# Changing a nanobody against African swine fever virus pB263R

The target was the putative TATA-binding protein pB263R of African swine fever virus, possibly a single domain of it: MEDETELCFRSNKVTRLEMFVCTYGGKITSLACSHMELIKMLQIAEPVKALNCNFGHQCLPGYESLIKTPKKTKNMLRRPRKTEGDGTCFNSAIEASILFKDKMYKLKCFPSTGEIQVPGVIFPDFEDGKNIIQQWVDFLQHQPIEKKIQIIEFKTIMINFKFQINPVSPRVIIHLKKFAALLEHIPTPYPIREIKPPLEDSKVSAKFMVSPGKKVRINVFLKGKINILGCNTKESAEIIYTFLKDLISVHWQEILCVLPVPD

The starting binder was a nanobody (VHH): EVQLVESGGGLVQPGRSLTLSCAASGFTLRGRSAGWYRQAPGKQRELVAAIFRDITGYADSVKGRFTISRDNAKNSIYLQMNSLRPEDTALYYCAAYAAEVGGRTYWGQGTQVTVSS

This is the structural model for those sequences.
């Protein structure tokens, strides 16, 4: 005779692994100028938010056509160090706001080297990261810059994935304390460095060593959402995704439970 | 009754090999989480190798030298230890997770491995 929890689990589907947040990086044609020189150039054409990494930052007025509410904080400088007063900054970058698919993304650009970062791209399609950088390149190409500007390198720096154990009954949940205990006690082929049991935030968090130098973090939530965070590659996420699916499939009696019917 | 019984420990010279065995009774190891731990004097117990279904994993200090395997017909796991070093000297424990009998990790009594010149 099958257990009620087993019947509920068998009627559920585990969703496929979905990429939901990415950080992209790359390199464009070097402008061979400081961030301050680029800021001056861009102030003539269009406003761009600037980032000064080591001195506090000067912020241009935002693109008002891209942002409905203007910033209340103006360009502010942190108190400079004595050596910083010569007007140079070797680690300075510009932060640009790029509108893409109705969302504003922050793009960090180092004009002297051409390095680019785009953190936090949500639910990207295959080309979204490159297309965001291309909008920045296209914007720069419309400025009085005599170089041809193009993307030289493009890479994905970090990927966050998610999947869902889709219980067909809202009464079937993951017993988070038992799941944390399972992770603490089983021998596992992927060593676990940290296990954060559920306290007040209704999740279990654990850090797995997938292979040498490849770490991922999982967050497991009461209603069956599972995040796989900080992946360098899709392969690292797929390894942990497959492992977690198998682990839950073997231990469902222990870690899934049915909430009582309210009185 | 769940039991795990280790065998195969002993005294060996550095650079030699040793095979540890762990036989399980009272539950089946097929597809389950099982592994080898070790504890050197004055140190905490550490996971050395683990197996879950067809997936194996190793501590960095033993990777490439040790191999875990499972024989489902004998309901046993093994640890092949090659190129042994004095740092591998420890009491070695077999462990397995047995959900059917109370959802806990079961441990063997341990078998001593001593690597000395």
């Amino acid at each position: 005779m099958e257990d009620e929890t087993e019947l509920c689990f068998r009627s559920n589907k585990v969703t496929r692994l979905e990429m939901f947040v990415c950080t992209y990086g790359g390199k464009i044609t070097s402008l061979a100028c400081s961030h301050m020189e680029l800021i001056k150039m861009l102030q003539i054409a269009e406003p761009v938010k600037a980032l000064n990494c080591n001195f506090g930052h000067q912020c241009l007025p935002g693109y008002e056509s891209l942002i409905k509410t203007p910033k209340k904080t103006k360009n502010m400088l942190r108190r400079p160090r004595k050596t910083e007063g010569d007007g140079t900054c070797f680690n300075s970058a510009i932060e640009a706001s790029i509108l893409f698919k109705d969302k504003m993304y922050k793009l960090k650009c180092f004009p002297s080297t051409g390095e680019i970062q785009v953190p936090g791209v949500i639910f990207p399609d295959f080309e979204d990261g490159k297309n965001i950088i291309q909008q920045w390149v296209d914007f720069l190409q419309h400025q009085p810059i005599e170089k041809k500007i193009q993307i030289i390198e493009f890479k994905t720096i970090m990927i966050n994935f998610k999947f869902q154990i889709n219980p067909v009954s809202p009464r079937v949940i993951i017993h988070l304390k038992k799941f944390a205990a399972l992770l603490e006690h089983i021998p596992t082929p992927y060593p676990i460095r940290e296990i954060k049991p559920p306290l007040e935030d209704s999740k279990v968090s654990a850090k797995f060593m997938v292979s040498p130098g490849k770490k991922v973090r999982i967050n497991v939530f009461l209603k069956g959402k599972i995040n796989i965070l900080g992946c360098n590659t899709k392969e690292s996420a797929e390894i942990i995704y497959t492992f977690l699916k198998d682990l839950i499939s073997v231990h469902w009696q222990e870690i899934l439970c049915v909430l009582p019917v309210p009185d | 009754e769940v039991q795990l019984v280790e065998s195969g420990g002993g005294l060996v010279q550095p650079g030699r090999s040793l095979t540890l065995s762990c036989a399980a009774s009272g539950f089946t190891l097929r597809g389950r989480s099982a592994g080898w731990y070790r504890q050197a004097p004055g140190k905490q117990r550490e996971l050395v190798a683990a197996i879950f279904r067809d997936i194996t994993g190793y501590a960095d200090s033993v990777k490439g030298r040790f191999t875990i395997s499972r024989d489902n017909a004998k309901n046993s796991i093994y640890l092949q230890m090659n190129s042994l070093r004095p740092e591998d000297t420890a009491l070695y424990y077999c462990a397995a997770y047995a959900a059917e009998v109370g959802g806990r990790t079961y441990w063997g009594q341990g078998t001593q491995v001593t690597v000395s010149s």

Residues are numbered sequentially along each chain, not by an antibody scheme. Every complex was modeled, so all contacts and binding outcomes were predictions, not measurements.

The site combined a target loop, Ile186 to Tyr190, with helical residues including Leu182, His185 and a stretch from Ile239 to Glu254. The binder's Ser33 (CDR1), Tyr37 (framework) and Ala50 (CDR2) gathered around target Pro187. Elsewhere in CDR2, Phe52 lay against a largely hydrophobic patch, Arg53 paired with target Asp246, and Ile55 rested on the loop. In CDR3, Tyr97 and Thr105 hydrogen-bonded to target Glu254 and the His185 backbone, respectively. Each round changed the incumbent, meaning the best binder design up to that point.

Round 1. Leucine in place of Gly35 in CDR1 was predicted to be strongly deleterious. The glycine had only grazed target Pro187, and with leucine the nanobody could not be placed reliably on the target. There was probably too little room for a large side chain beside the proline ring. The starting design remained the incumbent.

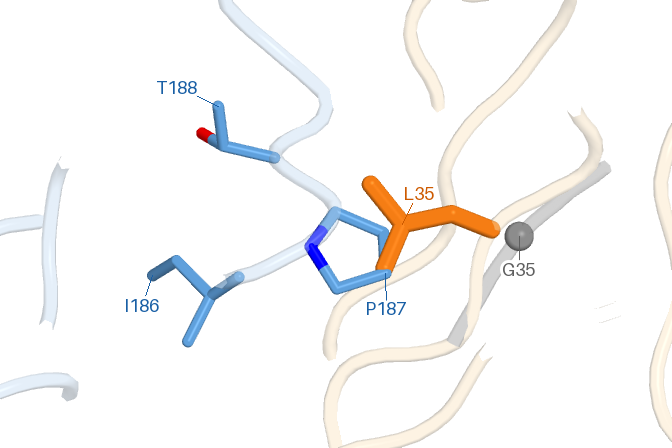
Leucine in place of Gly35 near target Ile186, Pro187 and Thr188, with the old residue gray, the new side chain orange and target residues blue. Throughout, dashed lines are the polar contacts of just the one model drawn; the discussion ignores those that don't recur across predictions.

Round 2. Lysine in place of Arg53 in CDR2 was predicted to improve binding. Both residues lay against target Asp246 and formed a salt bridge with it, so the contacts did not explain the gain. Lysine's compact charged tip may simply have fitted better than arginine's broad guanidinium group. Lys53 was carried forward.

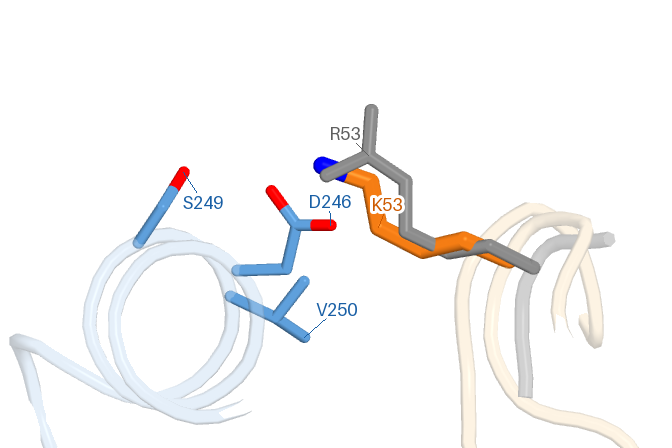
Lysine in place of Arg53, with target Asp246, Ser249 and Val250.

Round 3. With aspartate in place of Tyr97 and methionine in place of Gly103, both in CDR3, predicted binding was weaker. The tyrosine had spanned target Leu182, His185, Ile186, His251 and Glu254, hydrogen-bonding to the last. Aspartate kept the Ile186 contact and made a hydrogen bond to His251, but lost the rest. Gly103 had brushed target Glu254, whereas methionine found no consistent partner, and binder Arg32 gained a contact with target Val250. Losing the broad aromatic surface was a plausible cause, although the changes were not separated. Neither was kept.

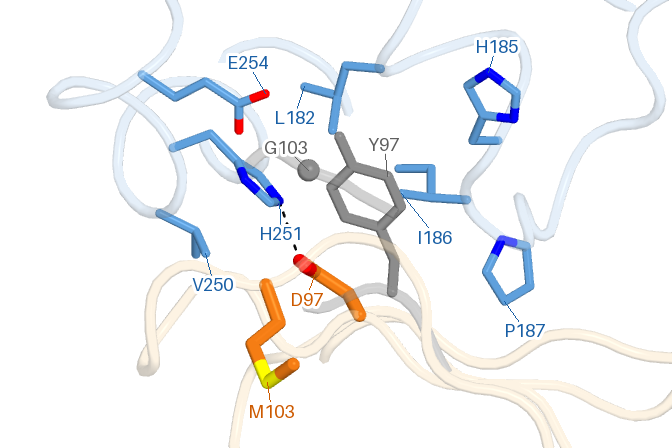
Aspartate in place of Tyr97 and methionine in place of Gly103, with target Leu182, Ile186, His251 and Glu254.

Round 4. Histidine in place of Phe52 in CDR2 had a large negative predicted effect. Phenylalanine had nestled among target Pro189, Phe243, Asp246, Leu247 and Val250. Histidine retained only Phe243 from that set, while adding a hydrogen bond to the Pro187 backbone. Binder Ser33 lost its own bond to that backbone, and binder Ala50 lost contact with Pro189. A smaller, more polar ring apparently suited this greasy patch poorly, and Phe52 stayed.

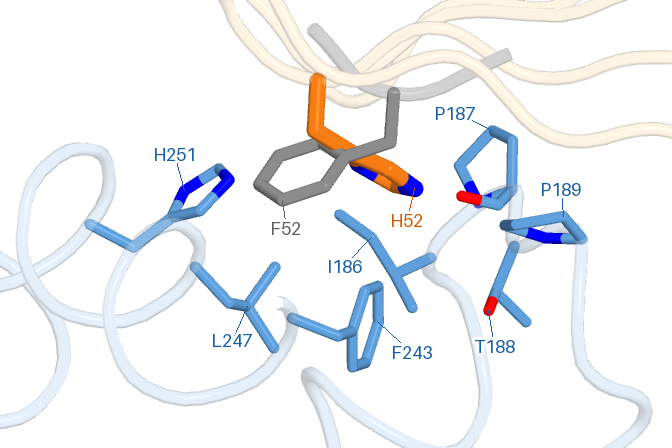
Histidine in place of Phe52, with target Pro187, Pro189, Phe243 and Leu247.

Round 5. Alanine in place of Thr56 in CDR2, together with leucine in place of Thr105 in CDR3, was predicted to be beneficial. Position 56 only skimmed target Pro189 before and after. Position 105 exchanged a hydrogen bond to the target's His185 backbone for nonpolar contact with Pro187, while binder Ala50 lost its contact with Pro189. Covering the proline may have been worth more than a hydrogen bond that water could also supply, but neither change was tested alone. Both entered the incumbent.

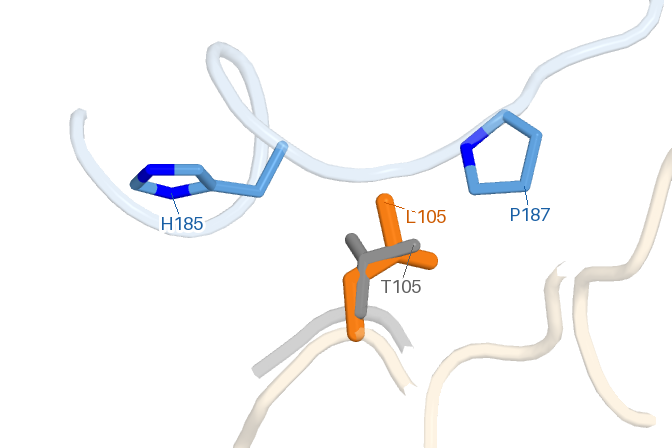
Leucine in place of Thr105, with target His185 and Pro187.

Round 6. Phenylalanine in place of Ser33 in CDR1 and valine in place of Phe52 in CDR2 were predicted to impair binding severely. Serine had touched target Pro187 and hydrogen-bonded to its backbone, while Phe52 had covered the hydrophobic patch. The variant had no dependable binding arrangement and was dropped. A ring at 33 could not supply that hydrogen bond, and valine was probably too short to span the patch, so either might have been responsible.

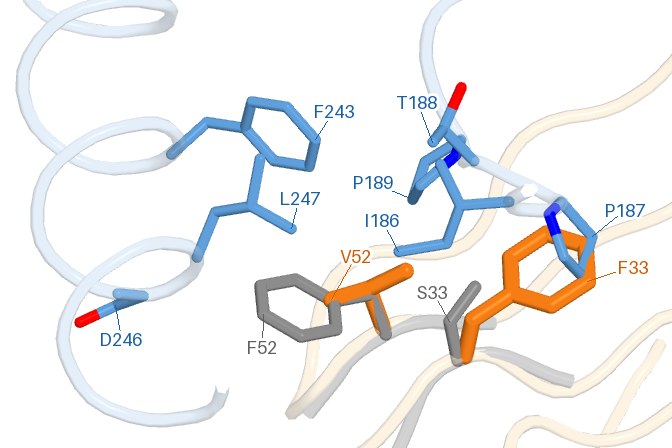
Phenylalanine in place of Ser33 and valine in place of Phe52, with target Pro187, Pro189, Phe243 and Leu247.

Round 7. With alanine in place of Phe52 and leucine in place of Ile55, both in CDR2, predicted binding was much weaker. Ile55 had rested on target Pro189 and Tyr190, but the new complex was too uncertain to show what leucine did. Removing the ring at 52 was chemically the more drastic change and seemed the likelier cause. The incumbent stood.

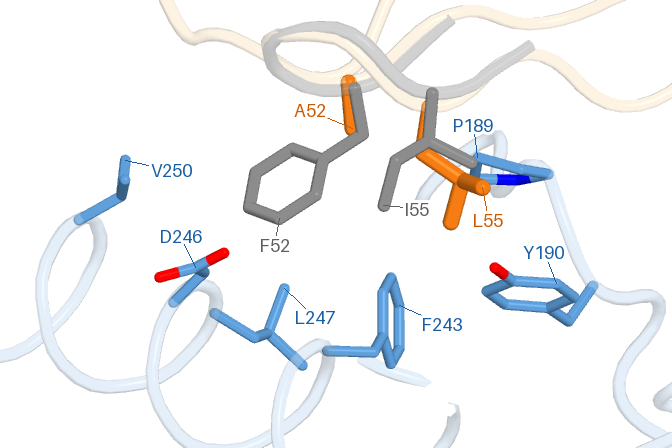
Alanine in place of Phe52 and leucine in place of Ile55, with target Pro189, Tyr190, Phe243 and Val250.

Round 8. Alanine in place of Gly35 in CDR1 was predicted to be neutral. The added methyl group made fuller contact with target Pro187, but the binder's framework residue Leu47 lost its contact with the same proline, perhaps canceling the gain. Together with round 1, this suggested room for a methyl group and little more. The incumbent kept glycine.

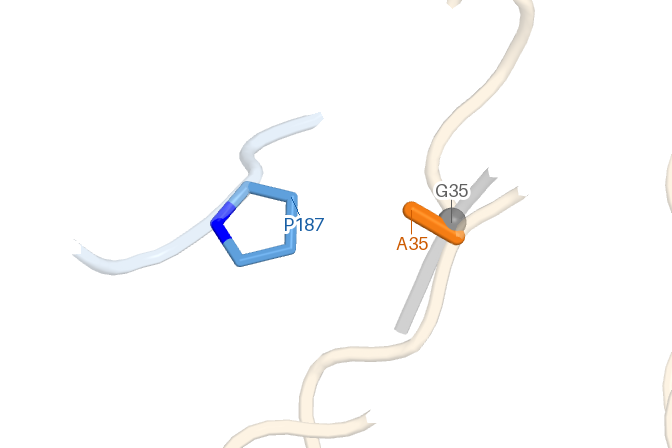
Alanine in place of Gly35, with target Pro187.

Round 9. For asparagine in place of Ser33 in CDR1 and histidine in place of Ile55 in CDR2, the predicted effect was positive. Asparagine preserved serine's contact and backbone hydrogen bond with target Pro187, and also touched Ile186 and hydrogen-bonded to His251. Histidine kept isoleucine's contacts with target Pro189 and Tyr190, reached Thr242 and Phe243, and formed hydrogen bonds with Tyr190 and Asp246. Binder Ala50 also regained target Pro189. Both changes added polar interactions without sacrificing packing, which probably explained the gain, though their shares were unknown. Both were carried forward.

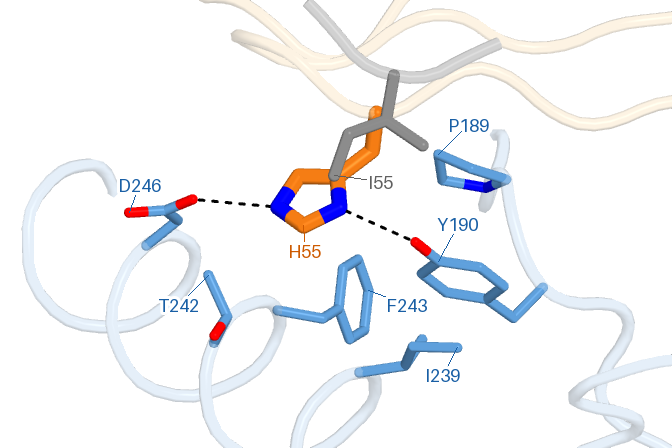
Histidine in place of Ile55, with target Pro189, Tyr190, Thr242, Phe243 and Asp246.

Round 10. Arginine in place of both Gly35 in CDR1 and Gly103 in CDR3 was predicted to be very harmful. The glycines had lightly touched target Pro187 and Glu254, respectively, and no trustworthy complex emerged without them. Arginine at 103 might in principle have paired with the glutamate, but a long, charged side chain was probably hard to accommodate at 35. Either change could have contributed, and both were discarded.

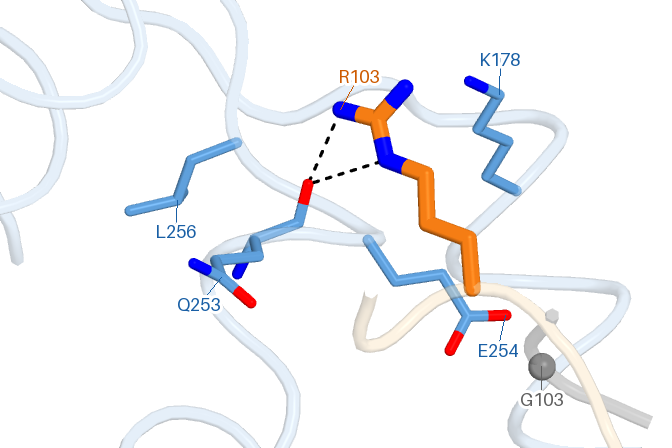
Arginine in place of Gly103, with target Lys178, Gln253, Glu254 and Leu256.

Round 11. Histidine in place of Asn33 in CDR1, with asparagine in place of Gly57 in CDR2, greatly weakened predicted binding. Asn33 had linked the target's Pro187 backbone and His251, while Gly57 had made marginal contact with target Pro189. The variant's placement was uncertain. A rigid ring may have missed the amide's hydrogen-bond geometry, or a side chain at 57 may have crowded the target loop. Neither was retained.

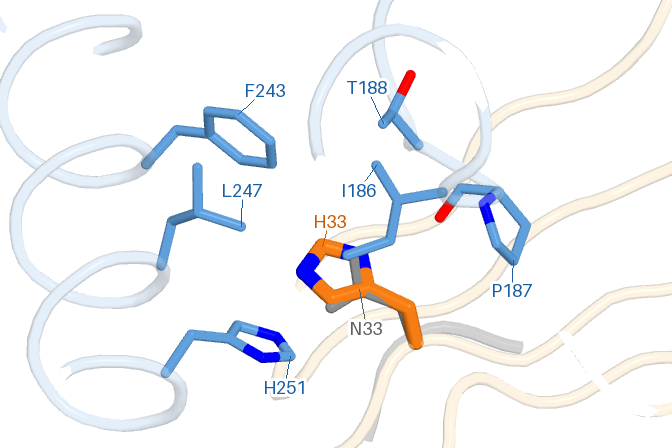
Histidine in place of Asn33, with target Ile186, Pro187 and His251.

Round 12. Isoleucine in place of Gly103 in CDR3 was predicted to be highly deleterious. No reliable complex was obtained, which glycine's faint contact with target Glu254 did little to explain. Since the variant carrying methionine here in round 3 had still docked, size alone seemed insufficient as a cause. Isoleucine branches next to the backbone and may have disfavored the shape CDR3 needed. Gly103 stayed.

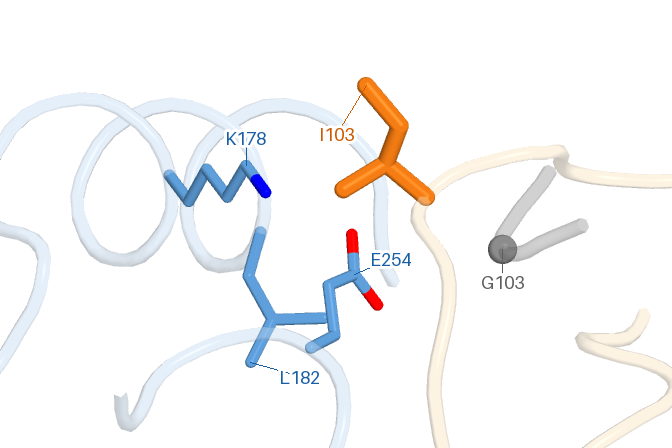
Isoleucine in place of Gly103, with target Lys178, Leu182 and Glu254.

Round 13. For glycine in place of Ala50 and tryptophan in place of Phe52, both in CDR2, the predicted effect was strongly negative. Ala50 had sat against target Pro187, Thr188 and Pro189, next to the patch covered by Phe52. New contacts could not be assigned with confidence. Glycine removed a well-placed methyl group, and tryptophan may have been too large despite being aromatic. The pair was rejected.

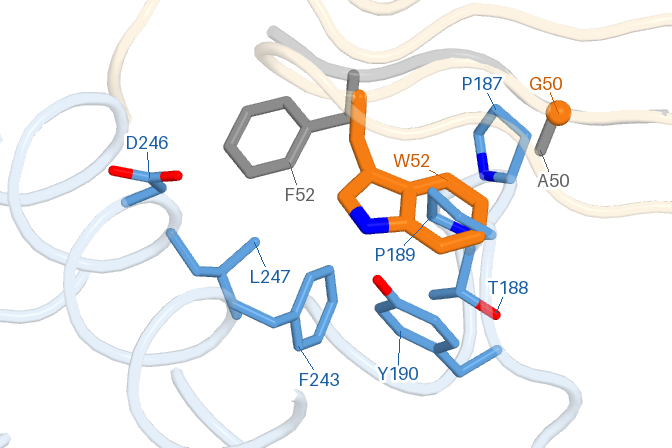
Glycine in place of Ala50 and tryptophan in place of Phe52, with target Pro187, Thr188, Pro189 and Phe243.

Round 14. Tryptophan in place of Asn33 in CDR1 and arginine in place of Phe52 in CDR2 were predicted to impair binding greatly. The nanobody found no convincing position on the target. Tryptophan plausibly overfilled the space where asparagine had bonded to target Pro187 and His251. Arginine brought charge to a mostly nonpolar patch, even with target Asp246 nearby. The incumbent was unchanged.

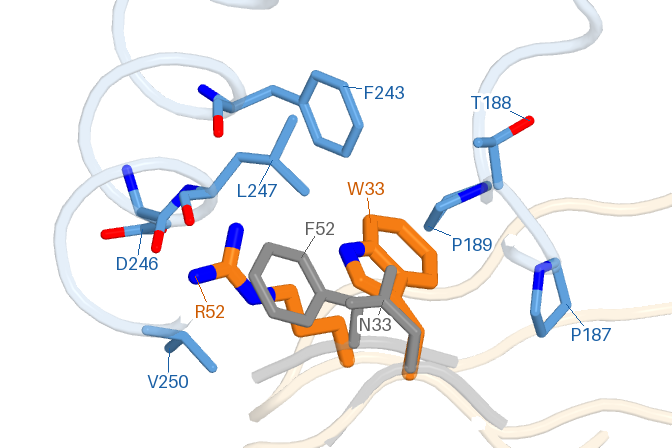
Tryptophan in place of Asn33 and arginine in place of Phe52, with target Pro187, Phe243, Asp246 and Leu247.

Round 15. With arginine in place of Ala50 and glutamate in place of Phe52, both in CDR2, predicted binding was far weaker. The original nonpolar pair had covered the target's proline-rich loop and the neighboring helix, and the variant gave no credible bound structure. Burying charges there would probably have been costly, and glutamate may also have been repelled by target Asp246. Both changes were set aside.

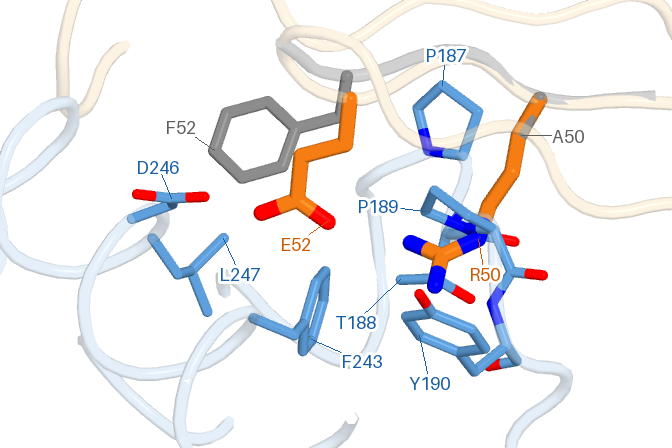
Arginine in place of Ala50 and glutamate in place of Phe52, with target Pro187, Pro189, Phe243 and Asp246.

Round 16. Valine in place of Ala56 in CDR2 and glycine in place of Leu105 in CDR3 were predicted to be severely harmful. Ala56 had only grazed target Pro189, whereas Leu105 had lain against Pro187. The variant could not be docked with confidence. Losing leucine's nonpolar surface and loosening CDR3 offered one explanation, but an effect of valine could not be excluded. Neither change was adopted.

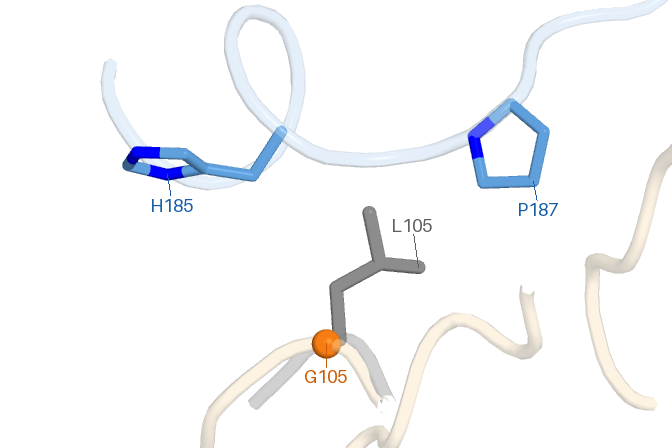
Glycine in place of Leu105, with target His185 and Pro187.

The best design overall was the incumbent from round 9: EVQLVESGGGLVQPGRSLTLSCAASGFTLRGRNAGWYRQAPGKQRELVAAIFKDHAGYADSVKGRFTISRDNAKNSIYLQMNSLRPEDTALYYCAAYAAEVGGRLYWGQGTQVTVSS

It differed from the start by Asn33, Lys53, His55, Ala56 and Leu105. Its predicted binding was much stronger than that of the starting nanobody, although confidence in its modeled interface was only moderate.

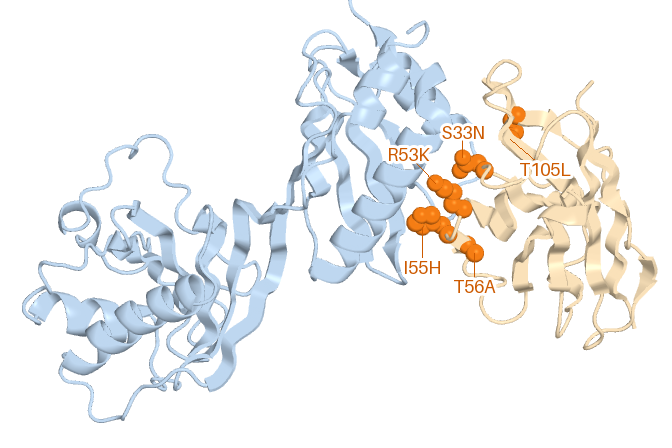
The whole final complex, with the target pale blue, the binder pale orange and the side chains that differ from the start as orange spheres.

The predictions favored a binder that enclosed target Pro187 and covered the adjoining hydrophobic helix face. Binder Tyr37, Leu47, Ala50 and Leu105 supplied nonpolar surface around the proline. Phenylalanine at 52 bridged target Pro189, Phe243, Leu247 and Val250. Every variant lacking it fared far worse, although only histidine was tested alone. Tyrosine at 97 offered broad packing and a hydrogen bond to target Glu254.

Around that core, the predictions favored polar side chains within reach of a partner: lysine at 53 for target Asp246 and, tested together, asparagine at 33 for the target's Pro187 backbone and His251 and histidine at 55 for its Tyr190 and Asp246. They favored glycine or alanine at 35 and glycine at 103, and argued against leucine at the former and isoleucine at the latter. Less directly, the paired changes argued against rings at 33, charges at 50 or 52, and stripping the large side chains from 97 or 105.